How does a nanobody hold a surface where greasy patches lie right beside charged side chains? Covering the first can bury the second, and a buried charge needs a partner. That is the problem posed by this largely helical site on a VapC9 PIN-like domain-containing protein from the Asgard group. All structures and outcomes here are computed, and none has been checked by experiment.

Target: MVTVQIILDTNIPVLAIEGNFHLHEELERLISQKHEIVFLSACLREMDIIETKGRKLSRAIQLARKILEQIKIIEYDPPDITNVDDIILSYAKKHRPNCVVVTNDKGLKRKLRKEMIPVIFVKTLDHFELIGSID

Starting nanobody: QVQLVESGGGLVRTGGSLRLSCAASGSDSFVNGRKWYRQAPGLQREWIATILVLGNIFYASSVEGRFTGSRENEETVYLYLNNLEPEDTAVYYCEVRDPEEKESYWGQGTQVTVSS

Structure prediction before any mutation:
Amino acid sequence: MVTVQIILDTNIPVLAIEGNFHLHEELERLISQKHEIVFLSACLREMDIIETKGRKLSRAIQLARKILEQIKIIEYDPPDITNVDDIILSYAKKHRPNCVVVTNDKGLKRKLRKEMIPVIFVKTLDHFELIGSID
Amino acid sequence: QVQLVESGGGLVRTGGSLRLSCAASGSDSFVNGRKWYRQAPGLQREWIATILVLGNIFYASSVEGRFTGSRENEETVYLYLNNLEPEDTAVYYCEVRDPEEKESYWGQGTQVTVSS
């Protein structure tokens, strides 16, 4: 039995705060298989950068970090890849077909779907939708 | 203590375009996104778009494809209204919500009038 990795894009914890929805509950509605939610170390570093860009963004990141306290952080630093979206794509390709990426970034979504990686995104502020299938 | 100011409304012909803006001032505690609503005379207020603090944008089906939101910075968002039709005539409002206090603040609105 293989555990499905639900890989969060950097912005997803912030979207959950702004949408005022329970991240785990919404993911359980879409993913019936055994799963775990993960967040890459590169996304944490990206959050640090975003946090410095303004007081309101810093507050949003602080609230989002509380969500991350209960989420597994994966140390993943592939050589020669510095763009966070490409790091996410690289990690997801290594875990096919037992992963899904949560993102609302159109560019990342397009890259993931080209590689047949399922994508979860926020459709409305109160729930997620899934594109693709999890094997 | 929080003030929202909408601007950019006016009179345009069918098929025309406008850019609305919503500027927030006051408290540093607002981290929630900016929502756009409109209200035509005699009708209920209708949600039309939400622009989140990190720039993600959601639209009502009635305006998707014609209206485009954007965020200039933490305080200011825009709503571009394209291909306007007479049924788009309304007062356009923005709202901001504090996710911690669950308080909503509204602007006074800006009138959009679309003539045939």

Numbering runs sequentially along each chain, with no antibody scheme. The binder's CDR2 residues L52, V53, L54 and F58 cover target V14, L15, L57, V122 and L125, while backbone at binder G33 and V53 hydrogen-bonds to target E18. Binder D28 and E100 pair with target R55 and R59. Each design makes replacements in the parent, the best design so far.

Problem: Does L52->D + V53->N make the binder less effective?

Solution: Yes, less effective, by prediction. In the parent, L52 rests against target L15, E18 and L125, and V53 against E18 and L57. The variant has no reliable placement. Both replacements put polar groups on greasy surface, and aspartate may also repel E18.

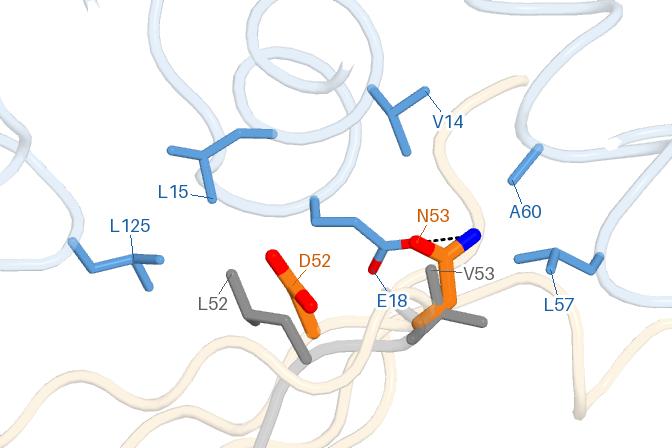
L52->D + V53->N near target L15, E18, L57 and L125, with old side chains gray, new ones orange and target residues blue. Here and below, any dashes link polar atoms that lie close in one sampled model; the text counts only contacts that most of the models share.

Problem: After F30->D + L52->R + V53->F, does the binder bind more or less avidly?

Solution: Less avidly, the prediction suggests, and its position is uncertain. Binder F30 only grazes target K56 in the parent, so CDR2 is the likelier trouble. Arginine could pair with target E18, but it also brings charge to L15 and L125, and phenylalanine may crowd valine's space.

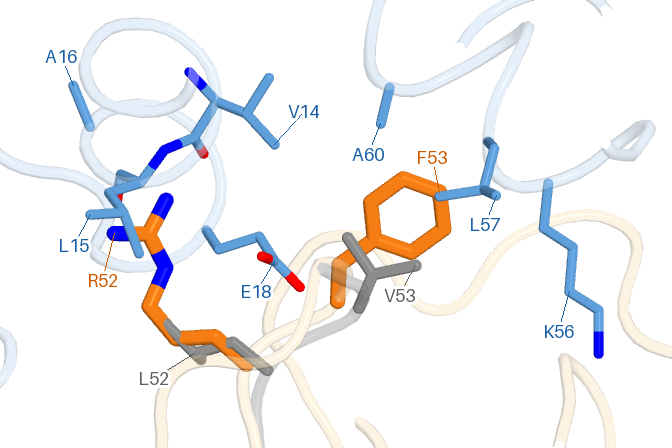
L52->R + V53->F, laid onto the parent's pose, near target L15, E18 and L57.

Problem: After L54->K, how well does this binder bind?

Solution: Less well than before, it is predicted. Binder L54 nestles against target N11, V14 and L57, and with lysine no dependable complex emerges. This mostly nonpolar niche probably compensates poorly for burying a charge.

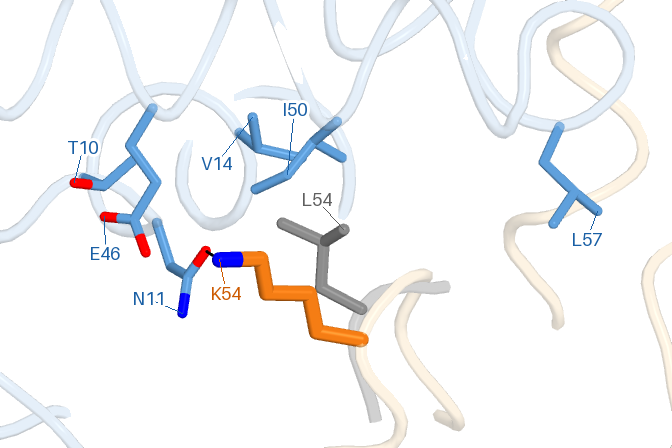
L54->K near target N11, V14, I50 and L57.

Problem: Up, down or flat: how does L54->T affect binding?

Solution: Flat, as computed, so the parent stays. Threonine hydrogen-bonds to target N11 and touches V14 and I50, but leaves L57. The pose shifts: binder K35 bonds to the target's E18 backbone, K35 and W47 replace T50 against target L125, and V31 leaves target R59 and A60. Gains and losses appear to cancel.

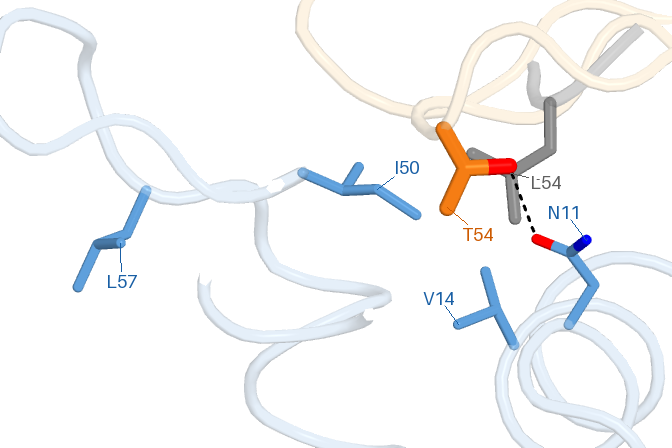
L54->T with target N11, V14, I50 and L57.

Problem: Does V53->T retain less affinity than the parent?

Solution: No, predicted affinity is about the same, and valine stays. Threonine, similar in shape, keeps the backbone bond to target E18 and the contact with L57. Another hydrogen bond replaces packing against E18, perhaps just repaying the cost of taking a hydroxyl out of water.

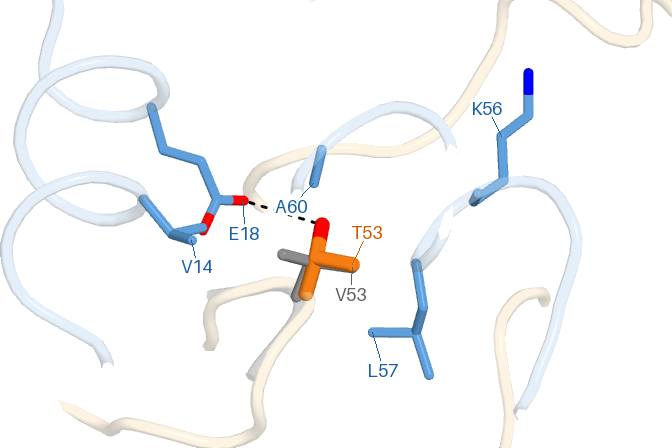
V53->T with target E18, K56 and L57.

Problem: Does V31->A + G33->L + L52->I weaken the binder?

Solution: Yes, it is predicted to, and no clear pose remains. Alanine offers less than V31 to target R59 and A60, while isoleucine reshapes the side chain facing L15 and L125. Leucine adds bulk where the G33 backbone meets target E18. Any of these could be responsible.

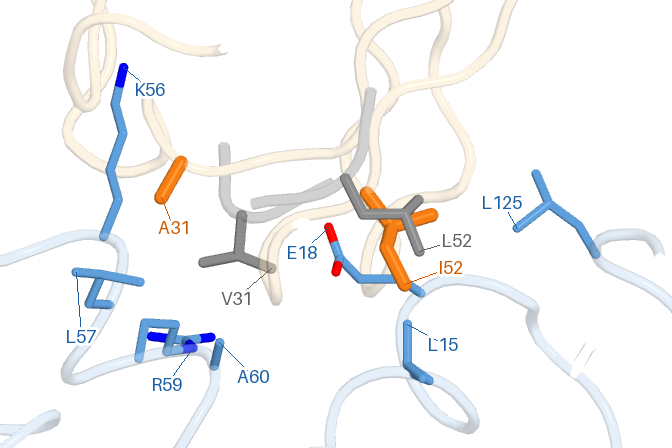
V31->A + L52->I, laid onto the parent's pose, near target L15, R59, A60 and L125.

Problem: After D28->A + V31->F + G33->H, is binding more or less avid?

Solution: Less avid in the prediction, with no trustworthy pose. Alanine cannot keep the salt bridge to target R55, and phenylalanine needs more room beside R59 and A60. Two losing designs now enlarge binder G33, hinting at tight space near target E18, though neither isolates it.

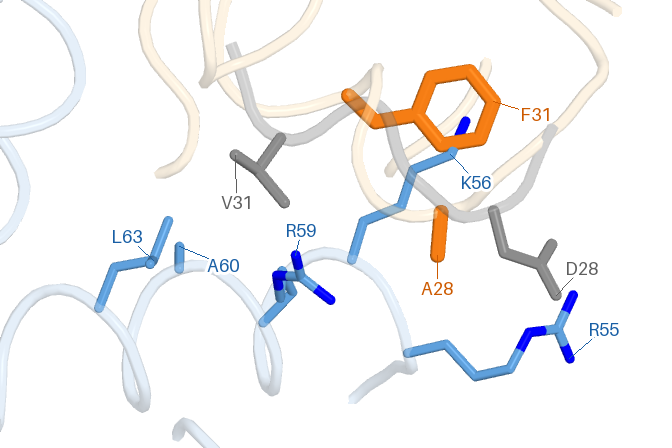
D28->A + V31->F, laid onto the parent's pose, near target R55, R59 and A60.

Problem: How well does the binder bind after L52->F + I57->A?

Solution: Less well, by prediction, and it cannot be placed with confidence. Phenylalanine keeps the surface facing target L15 and L125 nonpolar, and binder I57 has no consistent target contact to lose. The contacts leave this result unexplained.

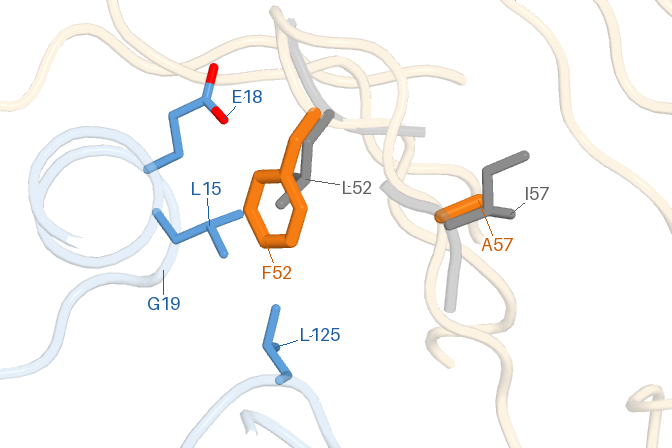
L52->F + I57->A near target L15, E18, G19 and L125.

Problem: Up, down or flat: what does N32->S + K102->R do to binding?

Solution: Down, as modelled, with the pose in doubt. Binder N32 only brushes target E18, and K102 hardly reaches target N20. Such faint contacts do not account for the drop.

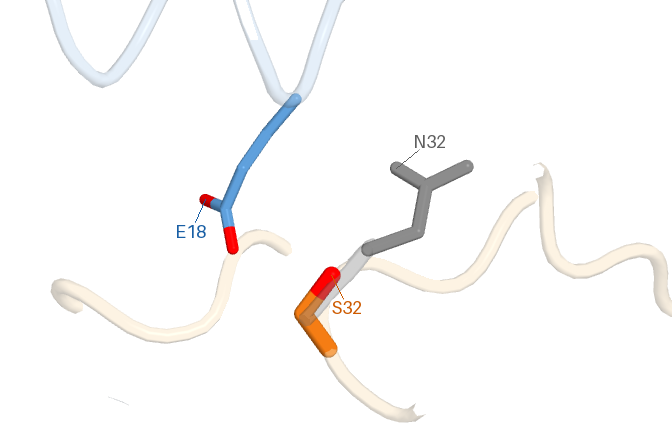
N32->S beside target E18.

Problem: Does L54->I + P99->I retain less affinity than the parent?

Solution: No, it is predicted to hold more, and becomes the parent. I54 keeps leucine's contacts with target N11, V14 and L57 and adds a backbone bond to E18. I99 settles against target I17, which proline only skims. Binder F30 takes over from V31 at target R59, while L52 loses target L125 and E100 loses L63. Better nonpolar fit is plausible, but the credit cannot be divided.

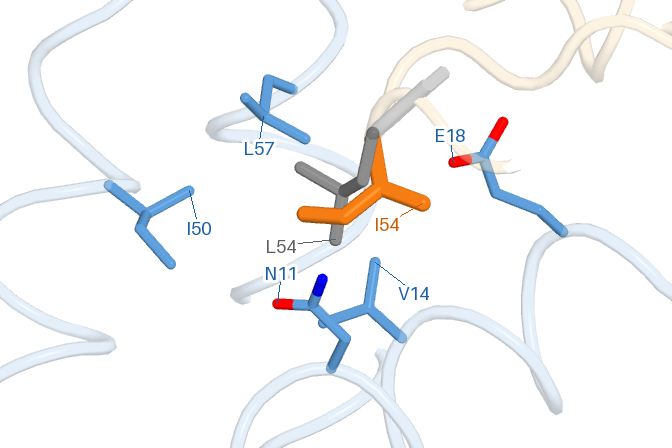
L54->I with target N11, V14, E18 and L57.

Problem: Does L52->F + V53->L + N56->Q make the binder less effective?

Solution: No, more effective by prediction, and all three are carried forward. F52 extends leucine's reach beyond target L15 and E18 to G19 and L125. L53 keeps its backbone bond and adds packing against E18, and the longer Q56 hydrogen-bonds to target N104. Binder F58 gains target T124, though I54 loses L57. Since L52->F also appears in a losing design, its effect seems to depend on its company.

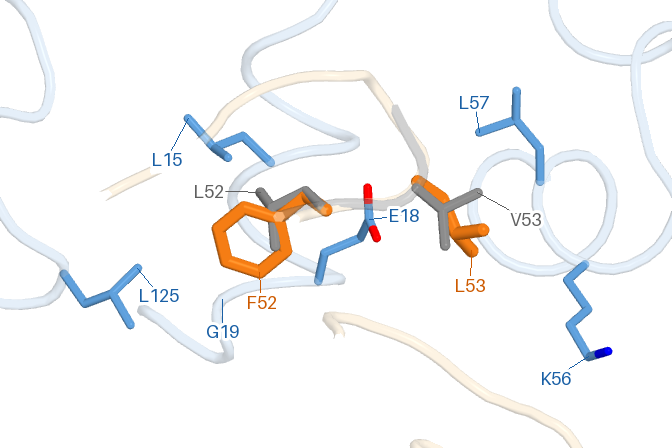
L52->F + V53->L with target L15, E18, G19, L57 and L125.

Problem: After F52->K + F58->R + R97->K, does the binder bind more or less avidly?

Solution: Far less avidly, the prediction says, with no credible pose. The parent's two rings cover target L15 and the stretch from V122 to L125, whereas R97 scarcely meets target N20. Positive charges probably suit that greasy surface badly, especially beside target K123.

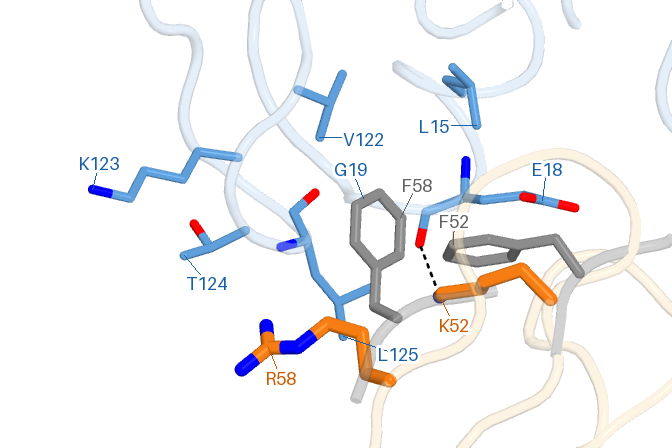
F52->K + F58->R near target L15, V122, K123 and L125.

Problem: After S29->Y + V31->P + N32->G, how well does it bind?

Solution: Better than before, as computed, giving a new parent. Y29 and P31 both lean on target K56, which serine misses and valine only grazes. G32 largely gives up asparagine's contact with target E18, while binder F30 gains target I17, A60 and L63. Proline and glycine together may reshape CDR1 to seat that ring.

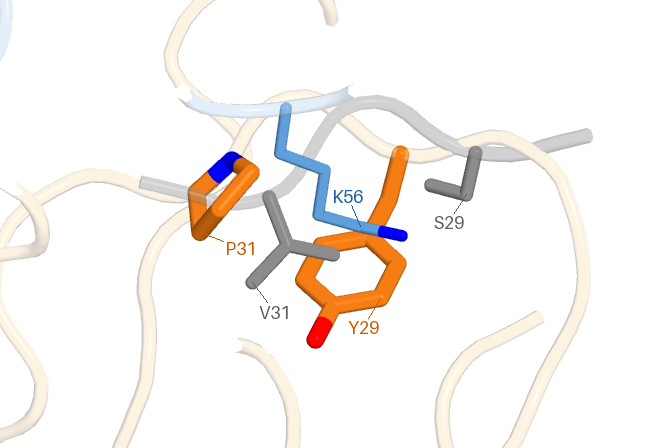
S29->Y + V31->P beside target K56.

Problem: Up, down or flat: how does F30->Y affect binding?

Solution: Flat, by prediction, so phenylalanine stays. Tyrosine keeps target R59 but loses I17, A60 and L63, and binder I99 picks up L63. Binder F58 leaves target L15, and E75 loses a salt bridge to target K56. These contacts seem dispensable or easily offset.

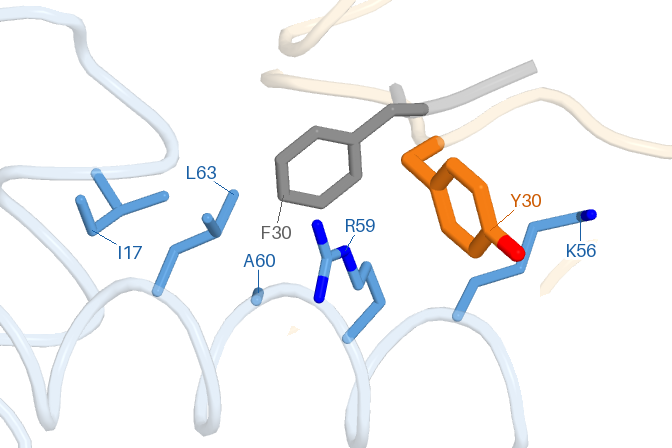
F30->Y with target I17, R59, A60 and L63.

Problem: Does F58->L retain less affinity than the parent?

Solution: No, its predicted affinity is higher, and leucine is kept. The ring spans target L15, V122, K123 and T124, while leucine meets only V122. However, binder G33 gains a backbone-to-backbone bond with target E18, and binder K35 and W47 reach target L125 and T124. F30 loses target I17, A60 and L63. The smaller side chain may let its neighbours sit closer.

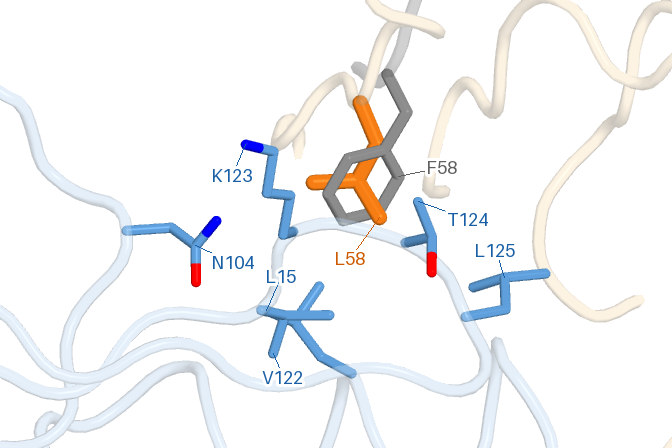
F58->L with target L15, V122, K123, T124 and L125.

This last design is the best overall, with a confidently modelled interface and far better predicted binding than the start.

Final nanobody: QVQLVESGGGLVRTGGSLRLSCAASGSDYFPGGRKWYRQAPGLQREWIATIFLIGQILYASSVEGRFTGSRENEETVYLYLNNLEPEDTAVYYCEVRDIEEKESYWGQGTQVTVSS

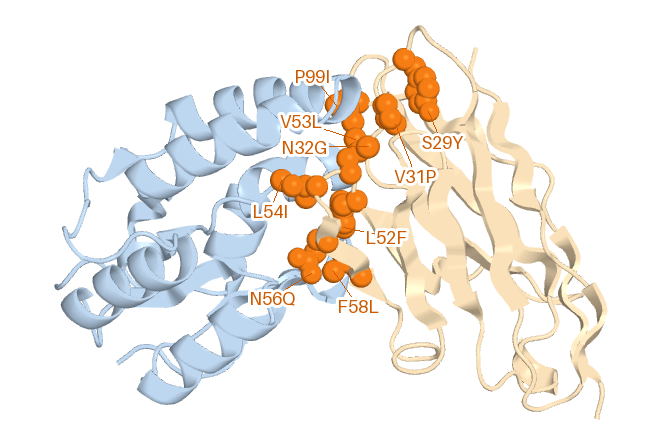
The final complex, target pale blue and binder pale orange, with side chains that differ from the start as orange spheres.

The predictions favor a largely nonpolar CDR2: F52 over target L15 and L125, L53 against L57, I54 beside V14 and I50, and a modest L58 on V122. Threonine is tolerated at 53 or 54 without gain. Around this core, binder I99 covers target I17, A60 and L63, while F30 and P31 lie against target K56.

The favored polar contacts are specific. Backbone at binder 33, 53 and 54 bonds to target E18, Q56 reaches target N104, framework E74 bonds to the target's backbone at R55 through L57, and E100 pairs with target R59. Avoid charge at binder 52, 54 and 58, and be wary of enlarging G33, remembering that among these only L54->K is tested alone.